Engineer: The target is a C1q domain-containing protein from Unionidae, the freshwater mussels, possibly just one domain of it. The site lies mostly on its strands.

Target sequence: MTPTKDIKRTVTRKAAFTAMFSSTPVAIIPGHSLIFDRVDYNEGNAYDPNIGIFTCPVSGTYLFFTSVLSDISSGQVQTEIVVNGLGKVRTLAFQDANHAQGSTAATLHCNAGQRVWVQGAYGSKAYGLTFSSFTGTLLWSDDAATNSN

Starting 72-residue minibinder: SEEKKEALAYIEAFLNEMFAKFGFEEAREMTFEEFEKYLREFFKSKGVKDEKVFELALEILRKVLKAMFGLS

Folding the sequences together gives this model.
């Protein structure tokens, strides 16, 4: 029995964003999200700048990247990319005389509806504006990759 | 596919090495050709000779750089 193929031809959904901060300094609270509130790019509108969370619109393989500049007053800063609260990769920005940049990329599978954000892990302040960013992009949806059904 | 999984692993490692080495602002000023050159050098340094995996990694890199730096 085929359910009649009301299977619409699955169209690869595009989802990509880059967000930064509108101000500086930016408070880092370990265990809490960094709210990248300035959105420069938000294809598919899956990133919510009010809460700093990207919601995966489709199940698929994604790449996320974050780059965080420490504020001079903070010393070392660490952040992590998390999926539904589970940390995946961590940055380290060590401030030795001024500002230091920490960056990391993660490729990961994300189910539709799962949430991804950058979470503070250590330190107190990041330098904001365009010097810290959070980027994500869908690489392949599961439907496009598997073509199952 | 196995080749896609391999390319993803290499791209993740490559991006982490690049941004540890060049810094974000310096990377922002690089051309795609410079990124491609470094990606090929990275593959060479890892002993990877599979050109299909390299081409997949390069396609991923284009998407990432577009999302990251706003290239259209």
């Amino acid at each position: 029995m085929t359910p009649t193929k009301d299977i619409k031809r699955t169209v690869t959904r595009k989802a990509a964003f880059t967000a930064m901060f509108s101000s500086t300094p930016v408070a880092i609270i370990p265990g809490h999200s960094l709210i990248f509130d300035r959105v420069d790019y938000n294809e598919g509108n899956a990133y919510d700048p009010n809460i700093g969370i990207f919601t995966c619109p489709v199940s698929g393989t994604y790449l996320f990247f974050t780059s965080v500049l420490s504020d001079i007053s903070s010393g070392q800063v660490q952040t992590e990319i998390v999926v539904n609260g589970l940390g995946k990769v961590r940055t380290l920005a060590f401030q030795d005389a001024n500002h230091a940049q920490g960056s990391t990329a993660a490729t990961l599978h994300c189910n539709a509806g799962q949430r991804v954000w950058v979470q503070g892990a250590y330190g107190s302040k990041a330098y904001g504006l365009t010097f810290s960013s959070f980027t994500g992009t869908l690489l392949w949806s599961d439907d496009a990759a598997t073509n199952s059904n | 596919s196995e080749e896609k999984k391999e390319a993803l692993a290499y791209i993740e490692a490559f991006l982490n090495e690049m941004f540890a080495k060049f810094g974000f602002e310096e990377a922002r000023e690089m051309t795609f050709e410079e990124f491609e050159k470094y990606l090929r050098e990275f593959f060479k340094s890892k002993g990877v000779k599979d050109e299909k995996v390299f081409e997949l990694a390069l396609e991923i890199l284009r998407k990432v750089l577009k999302a990251m730096f706003g290239l259209s």

Analyst: The binder meets those strands with helices 1, 2 and 4. All structures and binding effects here are model predictions, so experiments might show something different. Each round mutates the best design so far, called the reference.

Engineer: The first round combines F24W, E25R and A67L. In binder helix 2, F24 rests on target F65 and E25 grazes T130 and F131. In helix 4, A67 sits against target T137, and its backbone hydrogen-bonds to T18. What happens?

Analyst: The combination underperforms in silico. W24 spreads across more of the target, including M20 and F131, R25 meets F131, and L67 adds A16, while binder K63 trades target L139 for L138. Broader contact brings no predicted gain, and no single mutation can be blamed.

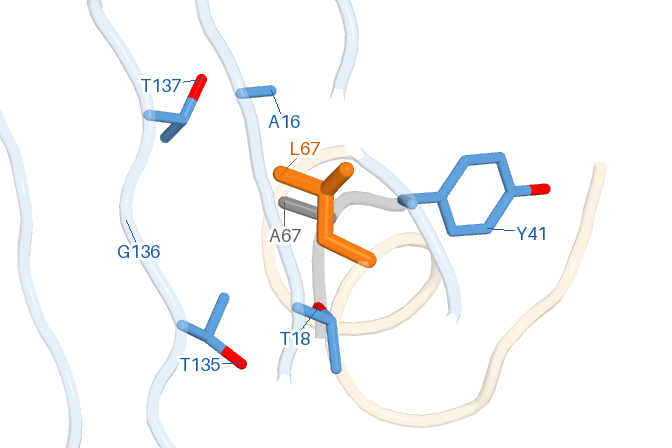
A67L near target A16, T18 and T137, with the old side chain gray, the new one orange and target residues blue. Each close-up shows one of several predicted models, with close polar atoms joined by dashes; the discussion ignores those that don't recur across predictions.

Engineer: What about A67S alone, adding a hydroxyl beside target T137?

Analyst: It is expected to hurt. Serine keeps alanine's contacts and adds a hydrogen bond to the backbone of target G136, which may not repay the cost of stripping water from the hydroxyl.

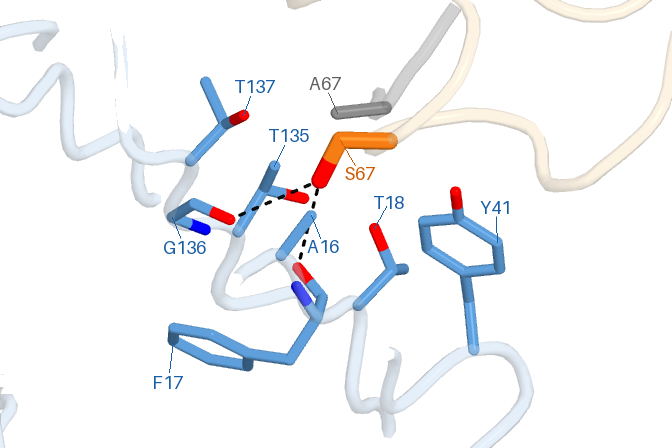
A67S beside target T18, G136 and T137.

Engineer: Next come K4E, E12P and G47N. In helix 1, K4 lies on target W140, while E12 touches A106 and hydrogen-bonds to T107. The binder's loop residue G47 has no steady contact.

Analyst: This is a far poorer predicted binder. E4 hardly reaches W140, and P12 sits against target A105, A106 and T107 without the hydrogen bond. Proline may also distort the helix, though its effect isn't isolated.

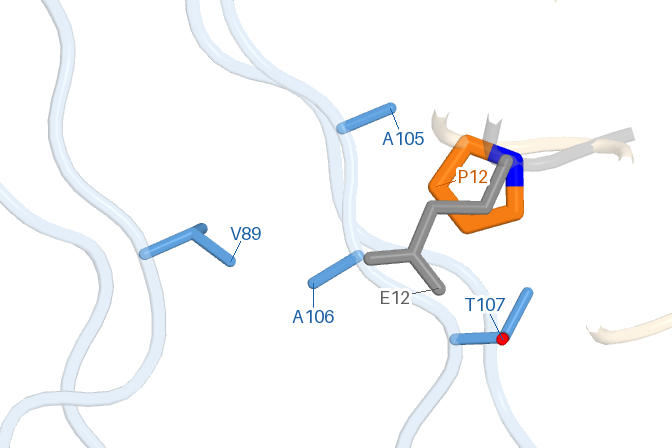
E12P beside target A105, A106 and T107.

Engineer: And E12R, reversing the charge on the residue bonded to target T107?

Analyst: That is predicted to diminish binding. Arginine lies against target A105 and T107 but loses the hydrogen bond, the likely cost.

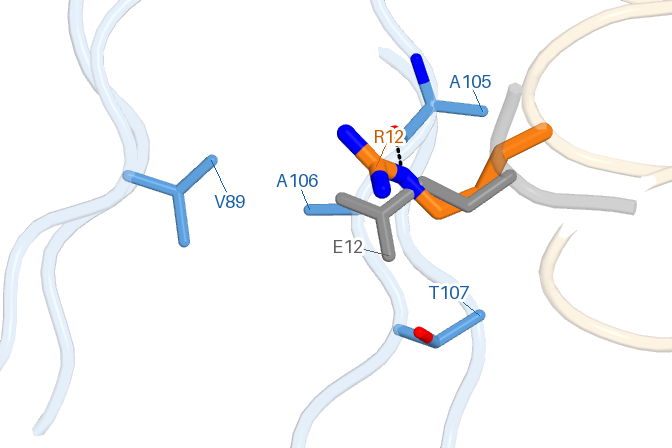
E12R near target A105 and T107.

Engineer: How does A67G fare, removing the methyl that meets target T137?

Analyst: It underperforms badly in silico. Glycine only skims the surrounding target residues, and the backbone bond to T18 disappears. A side chain probably both fills space and steadies the helix here.

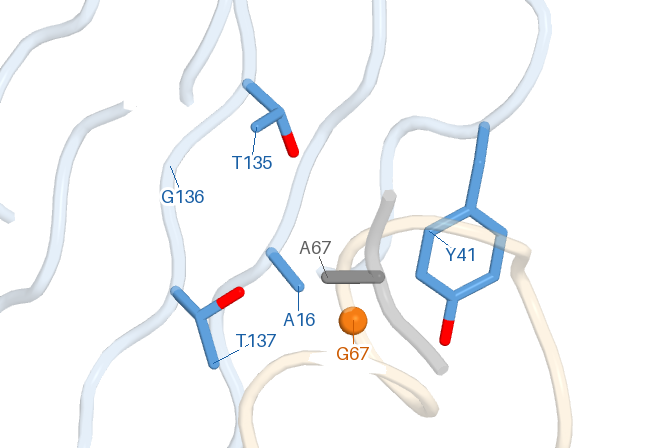
A67G among target A16, Y41, T135 and T137.

Engineer: What does E25R do alone, where glutamate grazes target T130 and F131?

Analyst: Predicted binding is essentially unchanged, so the reference stays. Arginine settles against F131, a contact that seems to add little.

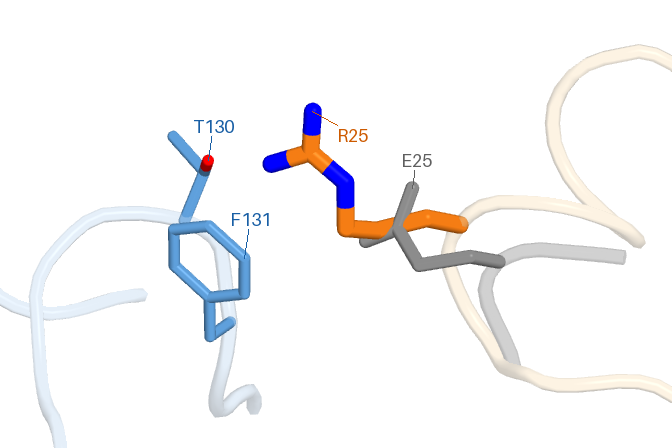
E25R beside target T130 and F131.

Engineer: And E25F, offering that same target loop an aromatic ring?

Analyst: It performs about the same in silico and isn't kept. The ring contacts T130 and F131, and binder N16 gains packing against target A105. Position 25 may be too peripheral to matter much.

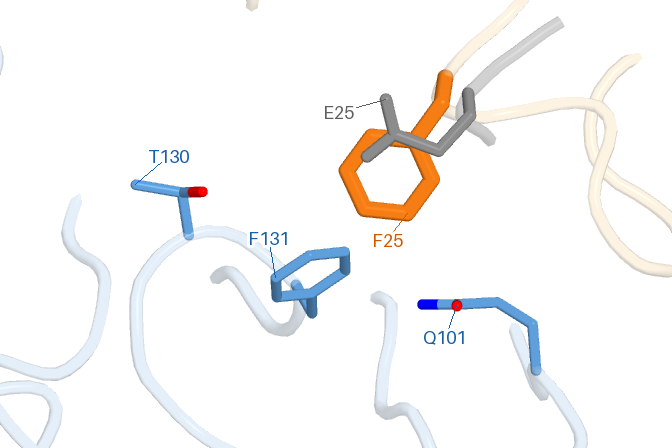
E25F near target Q101, T130 and F131.

Engineer: E12G removes the side chain that meets target A106 and T107. What follows?

Analyst: A poorer predicted binder. G12 only brushes target A105. Binder L15 and N16 pick up target F65 and T104 respectively, apparently too little to offset the lost hydrogen bond and glycine's flexibility.

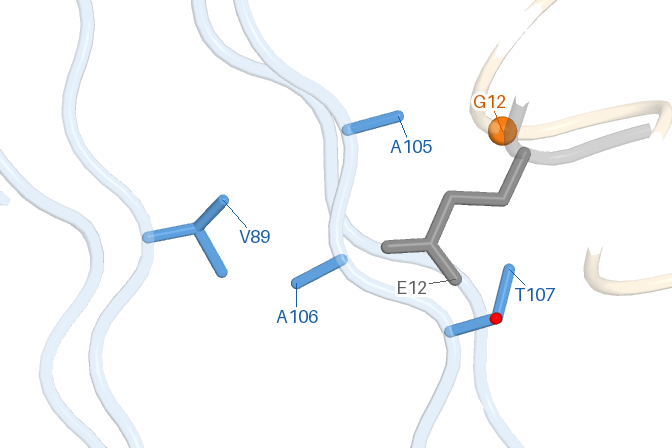
E12G facing target A105, A106 and T107.

Engineer: Now take K4V, L15F and M68Q. K4 contacts target W140, L15 in helix 1 meets target L63 and A105, and M68 in helix 4 rests on target F65.

Analyst: Together they are expected to hurt greatly. The binder can't be placed reliably, so there are no new contacts to interpret. Crowding at 15 or added polarity at 68 could contribute, but that is conjecture.

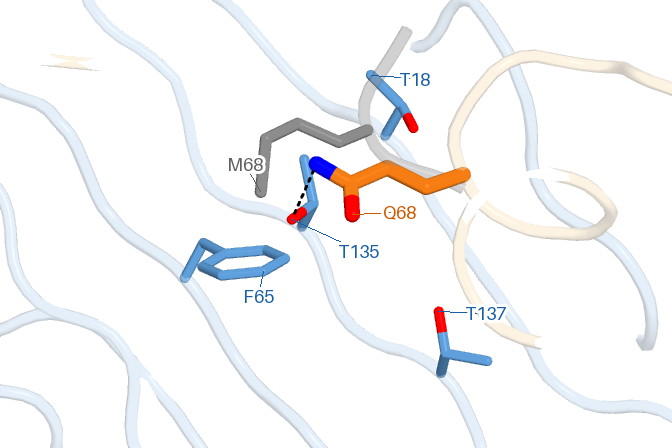
M68Q with target T18, F65, T135 and T137.

Engineer: What about A67V, a branched side chain where alanine touches target T137 and bonds to T18?

Analyst: It outperforms the reference in silico and is carried forward. Valine keeps the backbone bond and nestles against target A16, F17, Y41 and T135, although binder K63 loses its hold on L139. Valine's compact, nonpolar shape likely fills this hollow better.

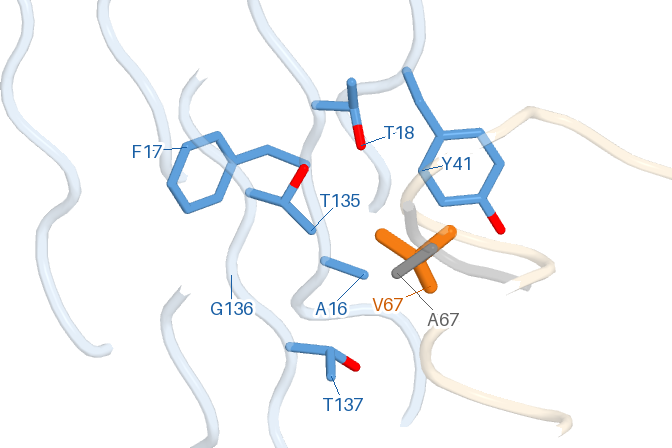
A67V among target A16, F17, Y41 and T135.

Engineer: On that reference come L8E, R28H and V67R. L8 in helix 1 contacts target T61, T107 and W140, R28 in helix 2 grazes target M20 and T130, and V67 occupies the hollow.

Analyst: These are predicted to diminish binding sharply, and no dependable arrangement of the complex emerges. Putting charges at two nonpolar contacts is a plausible cause, but the mutations can't be separated.

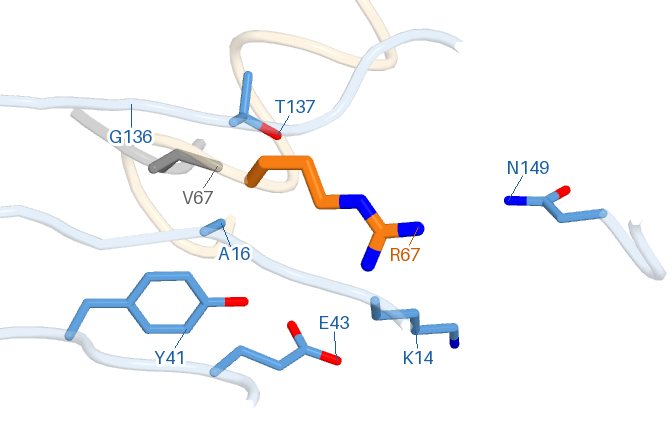
V67R with target A16, Y41, E43 and T137.

Engineer: And E12A? Here glutamate touches target A106 and hydrogen-bonds to both the backbone and side chain of T107.

Analyst: It underperforms in silico, with alanine scarcely reaching target A105 and T107. Because alanine suits helices, the missing bonds are a likelier explanation than helix damage.

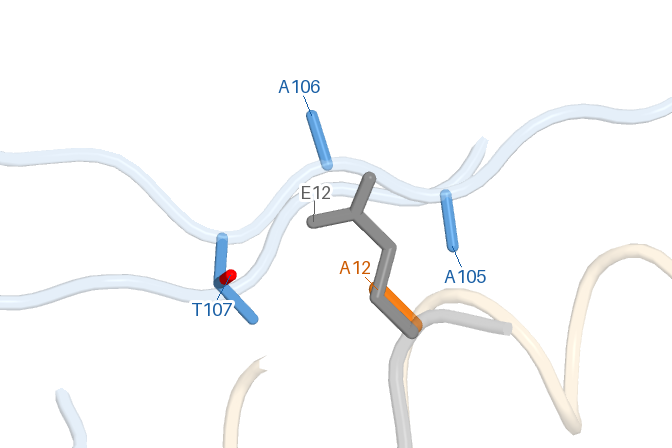
E12A opposite target A105, A106 and T107.

Engineer: What if M68G removes the methionine lying on target F65?

Analyst: That is expected to hurt. Glycine makes only glancing contacts. Binder V64 and F69 now touch F65, while binder F24 loses both F65 and S133, suggesting that methionine helps organize this nonpolar cluster.

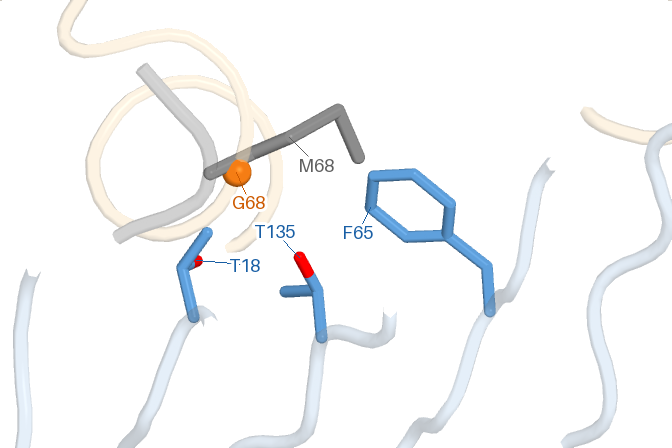
M68G near target T18, F65 and T135.

Engineer: This round combines E12A, F24Y and K63L. E12 bonds to target T107, F24 contacts target F65, S67 and S133, and K63 in helix 4 skims target T137, L138 and L139.

Analyst: The result is a poorer predicted binder. Y24 hydrogen-bonds to S133 and L63 meets L139, but A12 retains only target A106, and binder V67 loses target F17. Since E12A underperforms alone, it may be masking any benefit from the others.

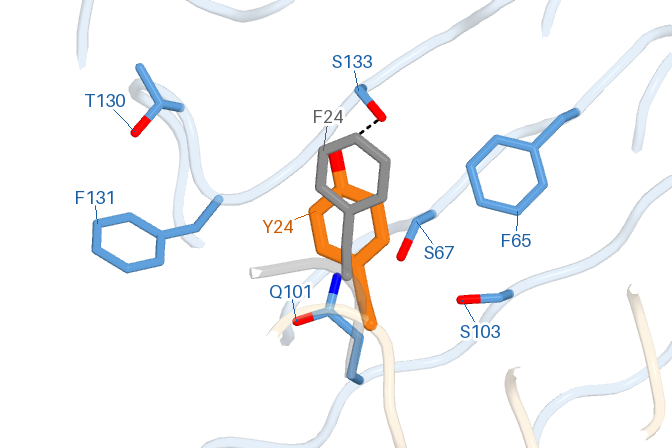
F24Y beside target F65, S67, Q101 and S133.

Engineer: How about L8A, trimming the leucine against target T61, T107 and W140?

Analyst: It is predicted to boost binding and joins A67V in the reference. Alanine still meets W140 but gains nothing, so the contacts don't explain this. Perhaps a smaller residue lets helix 1 sit more comfortably.

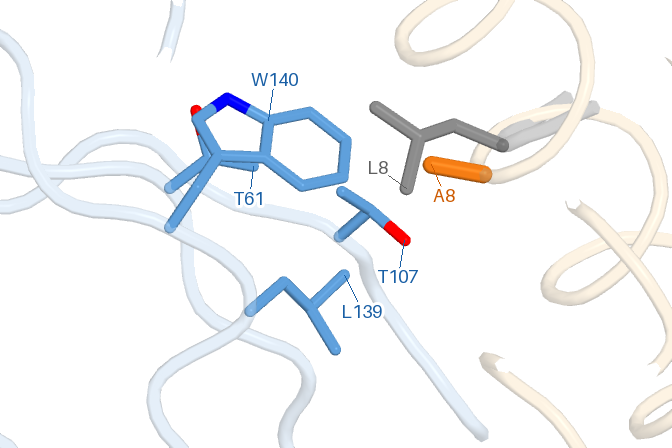
L8A near target T61, T107 and W140.

Engineer: Next are N16V, F24Y and V67I. N16 in helix 1 hydrogen-bonds to the backbone of target A105, F24 touches target F65, S67 and Q101, and V67 fills its hollow while bonding to T18.

Analyst: This set underperforms by a wide margin in silico. V16 touches target T104 and A105 without the hydrogen bond, and Y24 reaches S133 without bonding. I67 gains target T137 but loses F17 and the T18 bond. The lost bonds and isoleucine's bulk are all suspects.

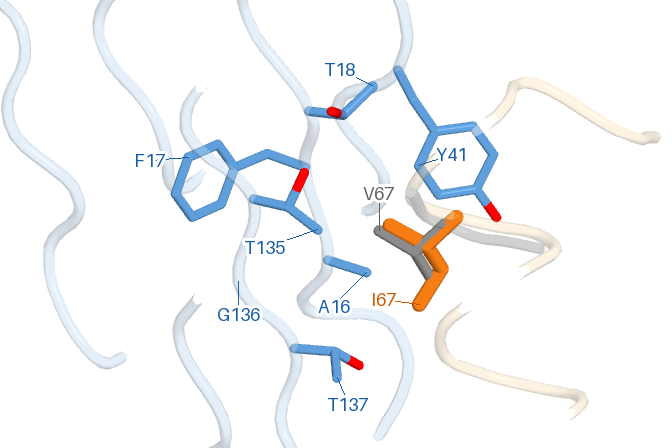
V67I among target A16, F17, T18, Y41 and T137.

Engineer: What of K5E, F24Y and D50N? K5 in helix 1 brushes target W140, F24 again meets F65, S67 and Q101, and D50 in a binder loop has no lasting contact.

Analyst: They are expected to help, and all three enter the reference. Y24 keeps the ring's contacts and hydrogen-bonds to target S133, while E5 still just brushes W140 and N50 stays unengaged. The hydroxyl is the most visible explanation, but the charge changes could also contribute.

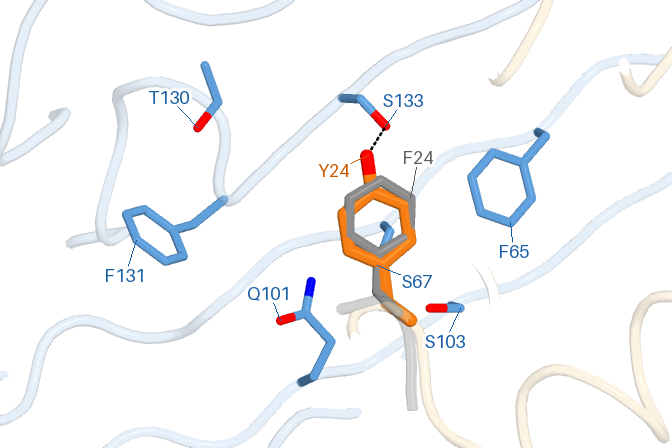
F24Y with target F65, S67, Q101 and S133.

Engineer: And R28Y? That arginine now hydrogen-bonds to the backbone of target T130.

Analyst: The swap is predicted to diminish binding. Tyrosine finds no stable target contact, probably because its rigid ring can't reproduce arginine's flexible reach.

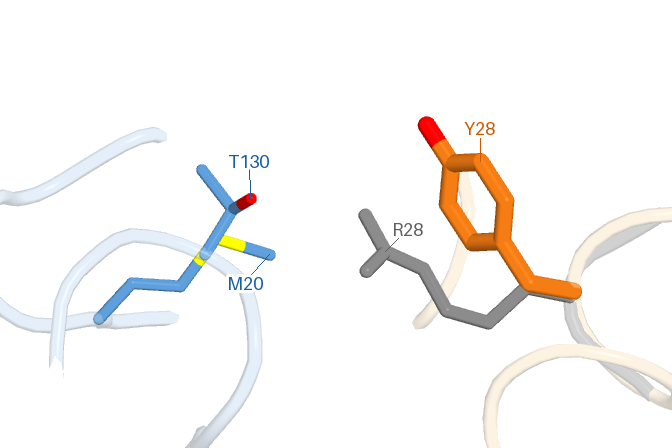
R28Y near target M20 and T130.

Engineer: Which design comes out best overall?

Analyst: The one carrying K5E, L8A, F24Y, D50N and A67V. It is a far better predicted binder than the start, with a confidently modelled interface.

Final sequence: SEEKEEAAAYIEAFLNEMFAKFGYEEAREMTFEEFEKYLREFFKSKGVKNEKVFELALEILRKVLKVMFGLS

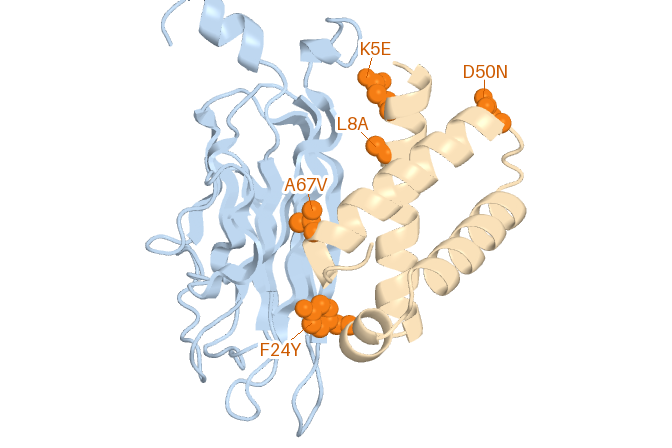
The final complex, with the target pale blue, the binder pale orange and side chains that differ from the start as orange spheres.

Engineer: So what does this target want from a binder?

Analyst: The predictions favor well-sized nonpolar residues flanked by hydrogen bonds. At binder position 67, valine best suits the hollow formed by target A16, F17, Y41 and T135. Glycine and serine do worse than alanine there, while larger residues appear only in losing combinations. At 8, alanine beats leucine beside target W140. Binder F19, Y24 and M68 gather around target F65, binder L15 and V64 cover target L63, and binder K4 and I60 meet target W140, though several of these are never varied alone.

For polar contacts, the predictions favor glutamate at 12 for target T107 and arginine at 28 for T130. With less direct evidence, they favor asparagine at 16 for target A105 and tyrosine at 24 for S133. Position 25 tolerates both replacements tried. The predictions argue against glycine at 12, 67 or 68, against giving up those hydrogen bonds and, more tentatively, against putting charges into the nonpolar contacts.